The target is an HPr family phosphocarrier protein from Fibrobacter sp.

Target sequence: MITKKFVVQEEYGIHARPAAKIVEKCQQFNSKIKICNGCSEADGCSILQLLLLAANKGEQIEVSADGSDEEKAIAELSELFENGSGI

Starting antibody Fv, with heavy chain (HC) and light chain (LC) each numbered sequentially: VH: QVQLVQSGGEVKKPGASVKVSCKASGYDFLIYDTSWVRQAPGQGLEWMGWILPLTSKTNYEQKFQGRVTMTTDTSTGTAYMELRSLTSDDTAVYYCARDRLGYYLNEDDSDLGVWGQGTTVTVSS VL: DIQLTQSPDSLAVSLGERATINCKSSQSLYDSAMKLNDLAWYQQKPGQPPKLLIYWGSNRLSGVPDRFSGSGSGTDFTLTISSLQAEDVAVYYCQQDFKDPLTFGGGTKVDIK

Computed backbone of the complex, before any changes:
Amino acid sequence: MITKKFVVQEEYGIHARPAAKIVEKCQQFNSKIKICNGCSEADGCSILQLLLLAANKGEQIEVSADGSDEEKAIAELSELFENGSGI
Amino acid sequence: QVQLVQSGGEVKKPGASVKVSCKASGYDFLIYDTSWVRQAPGQGLEWMGWILPLTSKTNYEQKFQGRVTMTTDTSTGTAYMELRSLTSDDTAVYYCARDRLGYYLNEDDSDLGVWGQGTTVTVSS
Amino acid sequence: DIQLTQSPDSLAVSLGERATINCKSSQSLYDSAMKLNDLAWYQQKPGQPPKLLIYWGSNRLSGVPDRFSGSGSGTDFTLTISSLQAEDVAVYYCQQDFKDPLTFGGGTKVDIK
């Protein structure tokens, strides 16, 4: 299991469009993906759970990947949050 | 079938407010941003903002900040856009549209890019 | 804010001929994480709402005729109608949803010559 922390960059937080990008990416991996915002936890493949995190710009989230492709999963999810999509 | 059905056209006087409704069906209303877009006669498309029904979070285009309020009634699957302090420059067709989020959720192509039929608002003295 | 500039503003094309519409973005619309461009093309006929034709720059929506194609990447995008039909007379808009505020191009009116 690999865990990595990110700061939400998206101006309006994780709303429908950013959440959908996260789901699409997570569905490409065999690993179990979880995203935590303090006490709240979401399955990375669940659009509803991601939206209910209510993660806002500037908040820290923690992403974990546990499975055969966990290294690739964390690397590609890092691109979503830090570089490509800027979530 | 994804469908958005809007309220009927309205004629308003300057200074009044208008509230347009958009009834959604055929999809999970809660998880899609609902955008509002307007089009003045002979002009292009102008995005006004979106609302996420699940959380009631909104993003309004700066031009409309302070004059627009977007709300939803999740029990009926209906989005609302209220525009206050109307002027003749607000004469337009107002559309609701479902955000194209479904591209990422592997939805049926036929459900993508759905817009309401439009609501004509005429502001005249 | 991301500005989309369409050219030309209007275009007259003979039936069966090629129509080409350009959309230039003030910023790249390429999402390197998703490996796609957040650019869509819409068709609007008088008295109707816009109709989605192309998403992700080049993906044609189911039920849209094969004569419509989207191409380009980053900042430069093209909508091509390979053989214009009478029913294609409309105004065409590009639209980005890479970043809020969502923005549209100014539109290109396509008519039969």

Every structure and every effect on binding described here is computed rather than measured.

Is HC Leu52Tyr, in CDR-H2, likely to harm binding?

Result: Yes, it is predicted to be harmful and is dropped. The leucine rests against target His15 and Leu51, whereas tyrosine keeps only His15. Nearby HC Leu54 also loses target Leu48, suggesting that the bulky, polar-tipped ring fits poorly beside these leucines.

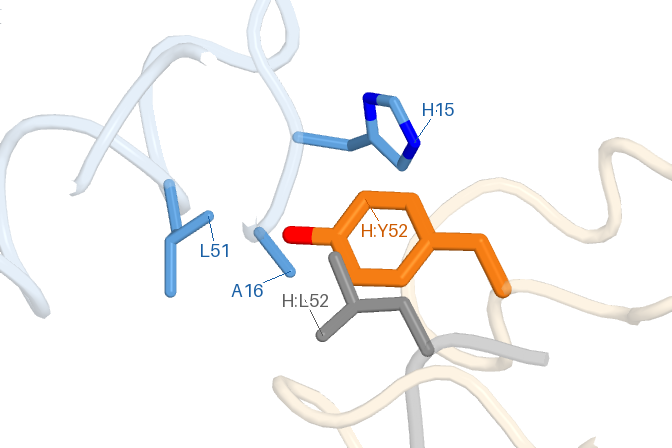
HC Leu52Tyr beside target His15, Ala16 and Leu51, with the old side chain gray, the new one orange and target residues blue. Throughout, dashed lines are the polar contacts of just the one model drawn; the discussion ignores those that don't recur across predictions.

Following LC Asp31His and Ser32Asn, in CDR-L1, how does the binder compare with the best design so far?

Result: Predicted binding is worse, so neither stays. Histidine still reaches target Lys21 and Ser85, but a hydrogen bond replaces aspartate's salt bridge to the lysine. Asparagine gives up serine's hydrogen bond to target Glu79. Either loss could be responsible.

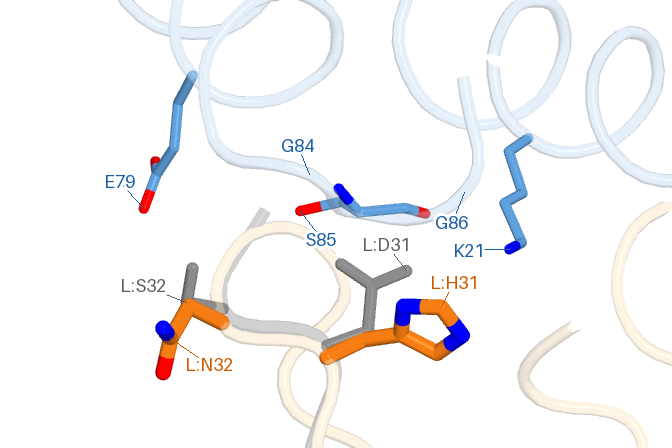
LC Asp31His and Ser32Asn with target Lys21, Glu79, Gly84, Ser85 and Gly86.

Would LC Asp97Glu, in CDR-L3, disrupt binding?

Result: No, modelled binding looks about the same, and aspartate is retained. Its backbone hydrogen bond to target Arg17 fades to a slight contact with the longer glutamate, a loss that appears tolerable.

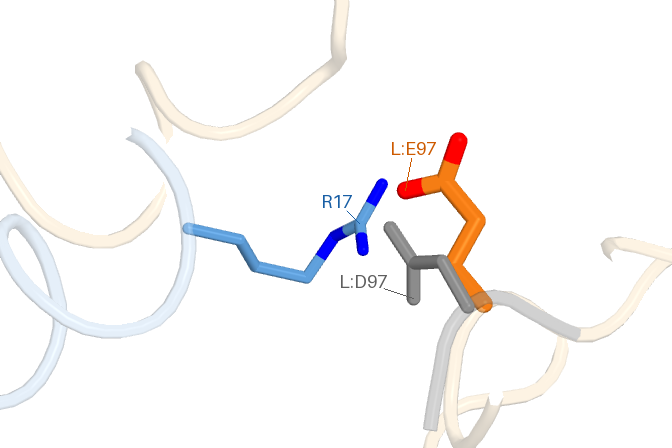
LC Asp97Glu with target Arg17.

Would HC Tyr104Thr, in CDR-H3, and LC Met34Thr, in CDR-L1, be worth keeping?

Result: No, predicted binding declines sharply. The tyrosine lies across target Ala20, Lys21 and Glu24 on a helix, while the methionine meets target Lys21, Glu24 and Leu80. The HC threonine keeps only Ala20 and the LC threonine only Lys21. Together they probably cover too little surface, even though HC Tyr103 picks up target Glu24.

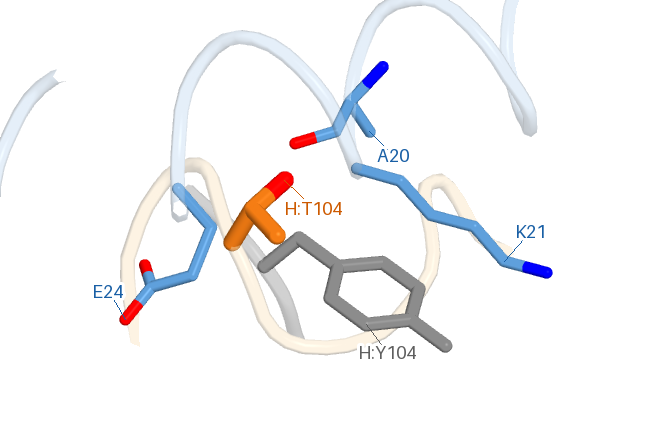
HC Tyr104Thr with target Ala20, Lys21 and Glu24.

Could HC Arg100Thr, in CDR-H3, and LC Lys99Arg, in CDR-L3, cost the binder some grip?

Result: No, the modelled grip tightens, and both are carried forward. HC position 100 has no stable target contact before or after. The LC lysine has none either, but arginine, with its broad hydrogen-donating tip, bonds to the backbone of target Ser85. That may help, although the edits are not tested separately.

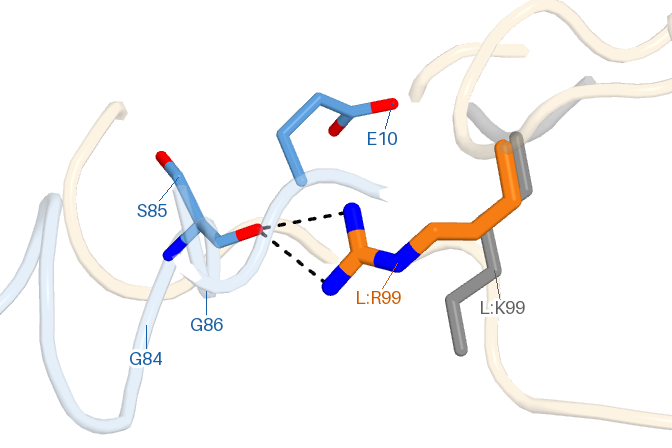
LC Lys99Arg with target Glu10, Gly84, Ser85 and Gly86.

Are LC Ser32Ile, in CDR-L1, and LC Leu102Phe, in CDR-L3, together beneficial, detrimental or neutral?

Result: Detrimental in the prediction, so both are dropped. Isoleucine leans on target Glu79, which serine now only grazes, and position 102 trades a faint contact with target Arg17 for one with His15. The salt bridge from LC Asp100 to target Arg17 gives way to bridges from LC Asp38 and Asp97, and LC Arg99 loses target Ser85. This rearrangement may outweigh the added packing.

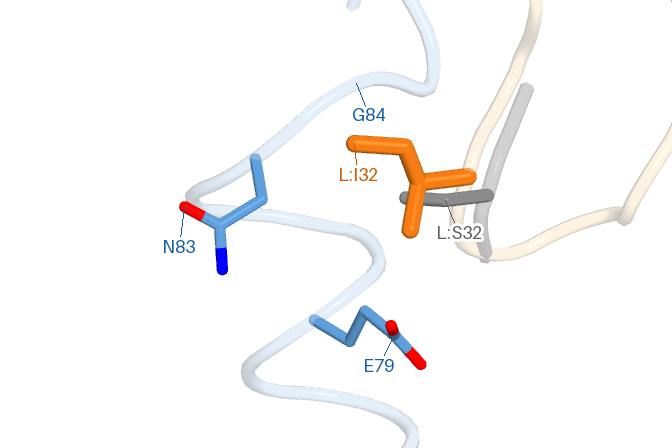
LC Ser32Ile with target Glu79, Asn83 and Gly84.

Is HC Ile31Trp, in CDR-H1, likely to harm binding?

Result: Yes, the predicted harm is large, and isoleucine stays. It sits against target Leu51, whereas tryptophan meets Ile47 and Leu48 instead. The salt bridge from HC Asp99 to target Arg17 also disappears. Although the patch is hydrophobic, a larger side chain may shift how the binder sits.

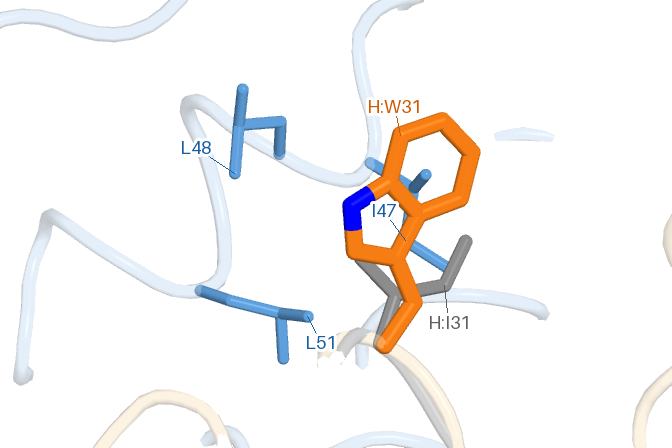
HC Ile31Trp with target Ile47, Leu48 and Leu51.

Following HC Ile31Met, in CDR-H1, and HC Thr55Met, in CDR-H2, how does the binder compare with the best design so far?

Result: It is expected to bind far worse, and neither is kept. Met31 retains target Leu51 and adds Ile47 and Leu48. Met55 brushes target Leu51, Leu52 and Ala54, where threonine brushes only Leu51. These contacts do not explain the decline, though it agrees with a preference for compact isoleucine at position 31.

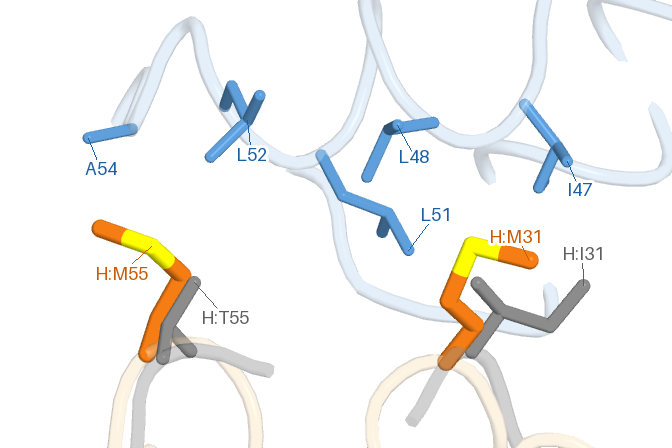
HC Ile31Met and Thr55Met with target Ile47, Leu48, Leu51, Leu52 and Ala54.

Would HC Asn106Leu, in CDR-H3, and LC Asn59Thr, in CDR-L2, disrupt binding?

Result: No, they enhance predicted binding and both are adopted. The HC asparagine only skims target Glu24, the LC asparagine has no lasting contact, and neither replacement holds the target. HC Leu105 gains target Glu24 while HC Tyr104 loses target Ala20. The benefit may be indirect, as the contacts give no clear reason.

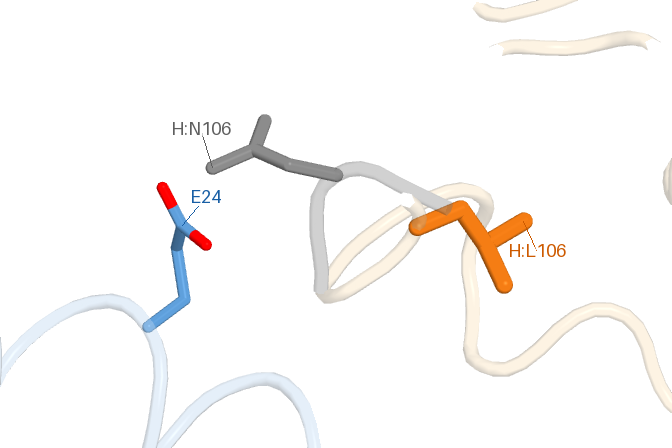
HC Asn106Leu with target Glu24.

Would HC Asn59Thr, in CDR-H2, be worth keeping?

Result: Yes, computed binding improves, and it joins the best design so far. Threonine gives up asparagine's hydrogen bond to target Tyr12 but stays against that residue. Framework HC Trp47 now meets the same tyrosine, and LC Asp100 gains packing and a backbone hydrogen bond with target Glu10. The short, branched side chain may let this target loop settle closer.

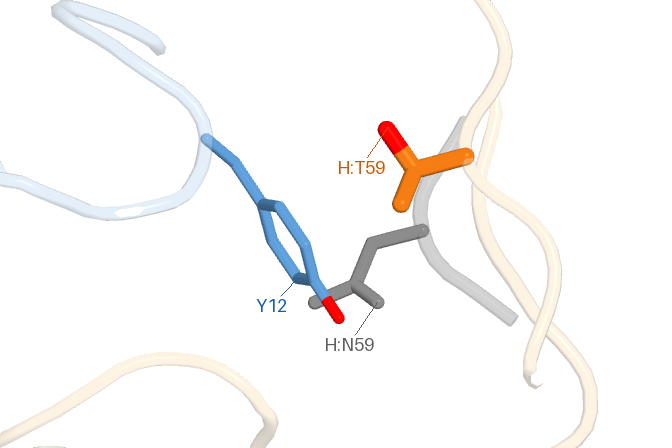
HC Asn59Thr with target Tyr12.

Could LC Asp31Gly, in CDR-L1, cost the binder some grip?

Result: Yes, the modelled grip loosens, so aspartate remains. Glycine removes the salt bridge to target Lys21 and the hydrogen bond to target Ser85, and new Ser85 contacts from LC Ala33 and Phe98 evidently do not compensate. As with the earlier histidine, the loss of negative charge beside Lys21 is a plausible cause.

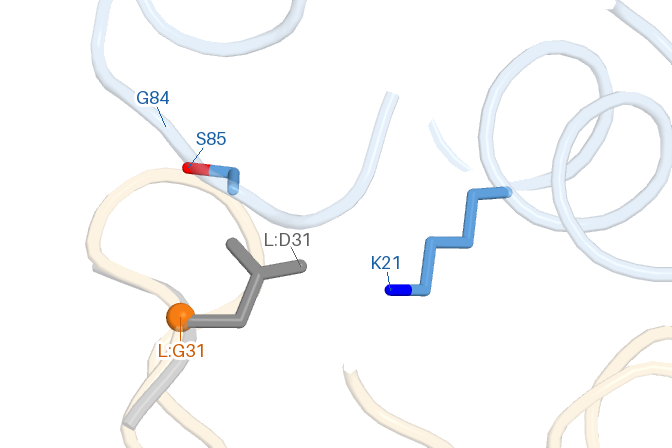
LC Asp31Gly with target Lys21, Gly84 and Ser85.

Is LC Met34Ala, in CDR-L1, beneficial, detrimental or neutral?

Result: Strongly detrimental in the prediction, and it is discarded. Methionine lies along target Lys21 and Glu24, while alanine holds neither. Charged residues have nonpolar stems that a long, flexible side chain can cover. That reach seems important here, which also fits the earlier pair containing threonine at this position.

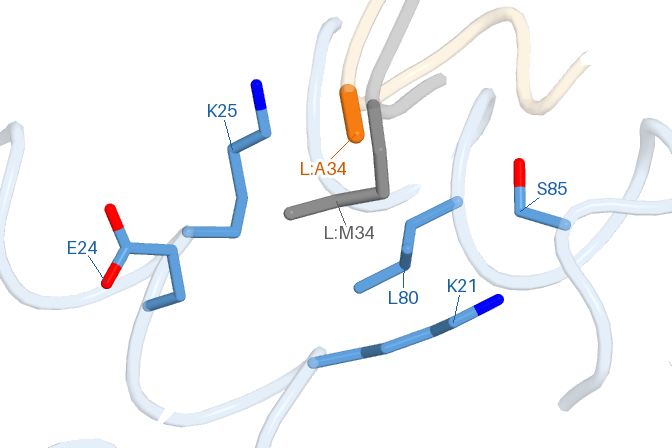
LC Met34Ala with target Lys21, Glu24, Lys25, Leu80 and Ser85.

Are LC Asp38Tyr, in CDR-L1, and LC Asp100Leu, in CDR-L3, likely to harm binding?

Result: Yes, the expected harm is severe, and both aspartates stay. Tyrosine replaces a salt bridge to target Lys21 with a glancing contact. Leucine meets target Tyr12 and Ile87 but forfeits the salt bridge to Arg17 and hydrogen bonds to His15 and Glu10. HC Trp47 and Trp50 also lose target Tyr12. Removing a like charge beside target Glu10 apparently cannot offset these combined losses.

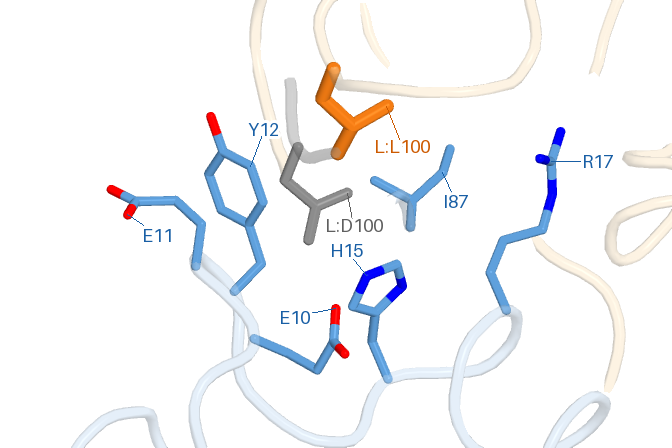
LC Asp100Leu with target Glu10, Glu11, Tyr12, His15, Arg17 and Ile87.

Following HC Tyr32Ser, in CDR-H1, how does the binder compare with the best design so far?

Result: It is predicted to bind comparably, and tyrosine is left in place. Both residues make only marginal contact with target Ala16, so the ring seems to contribute little.

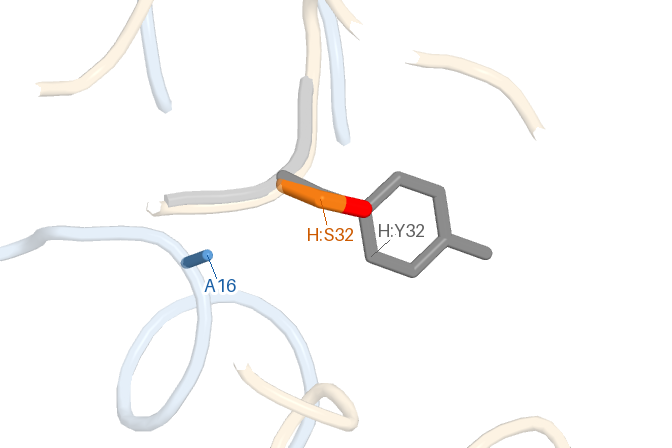
HC Tyr32Ser with target Ala16.

Would HC Leu54Arg, in CDR-H2, and LC Asp97Glu, in CDR-L3, disrupt binding?

Result: Yes, modelled binding is badly disrupted, and neither is adopted. The leucine nestles among target Leu48, Leu51 and Leu52, while arginine keeps only Leu52. Glutamate preserves the backbone hydrogen bond to target Arg17 but loses the packing there. Because Asp97Glu alone changes little in an earlier design, a charge on the hydrophobic patch is the likelier cause.

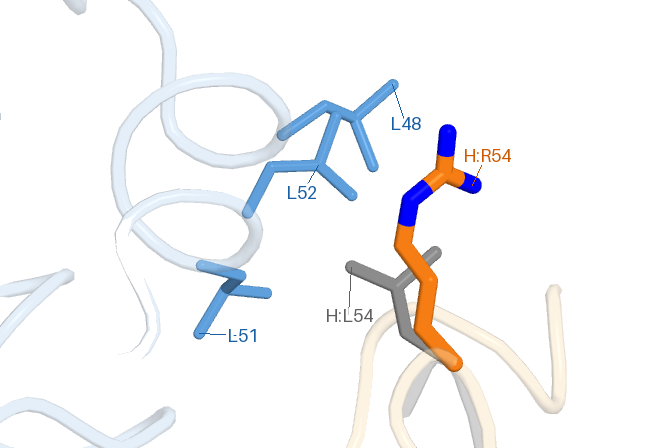
HC Leu54Arg with target Leu48, Leu51 and Leu52.

The best design overall carries HC Asn59Thr, Arg100Thr and Asn106Leu with LC Asn59Thr and Lys99Arg. It is predicted to bind far better than the starting design, with a confidently modelled interface.

Final sequence: VH: QVQLVQSGGEVKKPGASVKVSCKASGYDFLIYDTSWVRQAPGQGLEWMGWILPLTSKTTYEQKFQGRVTMTTDTSTGTAYMELRSLTSDDTAVYYCARDTLGYYLLEDDSDLGVWGQGTTVTVSS VL: DIQLTQSPDSLAVSLGERATINCKSSQSLYDSAMKLNDLAWYQQKPGQPPKLLIYWGSTRLSGVPDRFSGSGSGTDFTLTISSLQAEDVAVYYCQQDFRDPLTFGGGTKVDIK

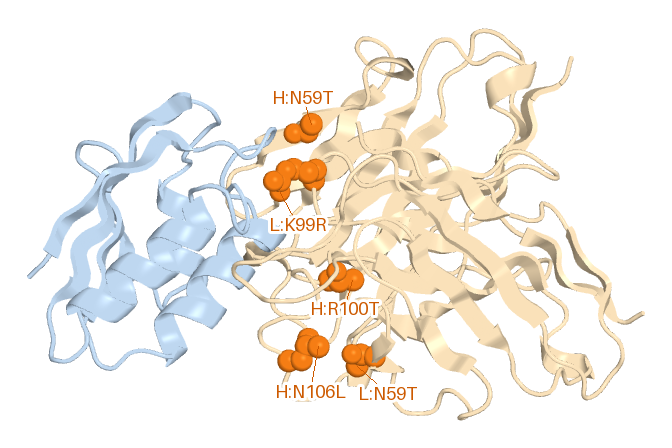
The whole final complex, with the target pale blue, the binder pale orange and side chains that differ from the start as orange spheres.

Against target Leu48, Leu51 and Leu52, the predictions favor moderately sized aliphatic side chains: HC Ile31, Leu52 and Leu54. The target helix from Ala16 to Glu24 appears to want broad cover, supplied by HC Leu101, Tyr104 and Leu105 and by the long LC Met34. Around target Tyr12, the favored arrangement is a small HC Thr59 alongside HC Trp47 and Trp50.

The predictions also favor aspartates at LC 31 and 38 facing target Lys21, and at LC 100 facing target Arg17 and His15. LC Arg99, reaching the backbone of target Ser85, may add to these. Support for LC 38, 99 and 100, and for HC 54 and 104, comes from paired edits and is less certain.

The predictions argue against adding bulk or charge at the leucine patch, shortening the side chains that cover the helix, and removing the acids that face target Lys21 and Arg17. Extra contacts alone do not ensure better predicted binding.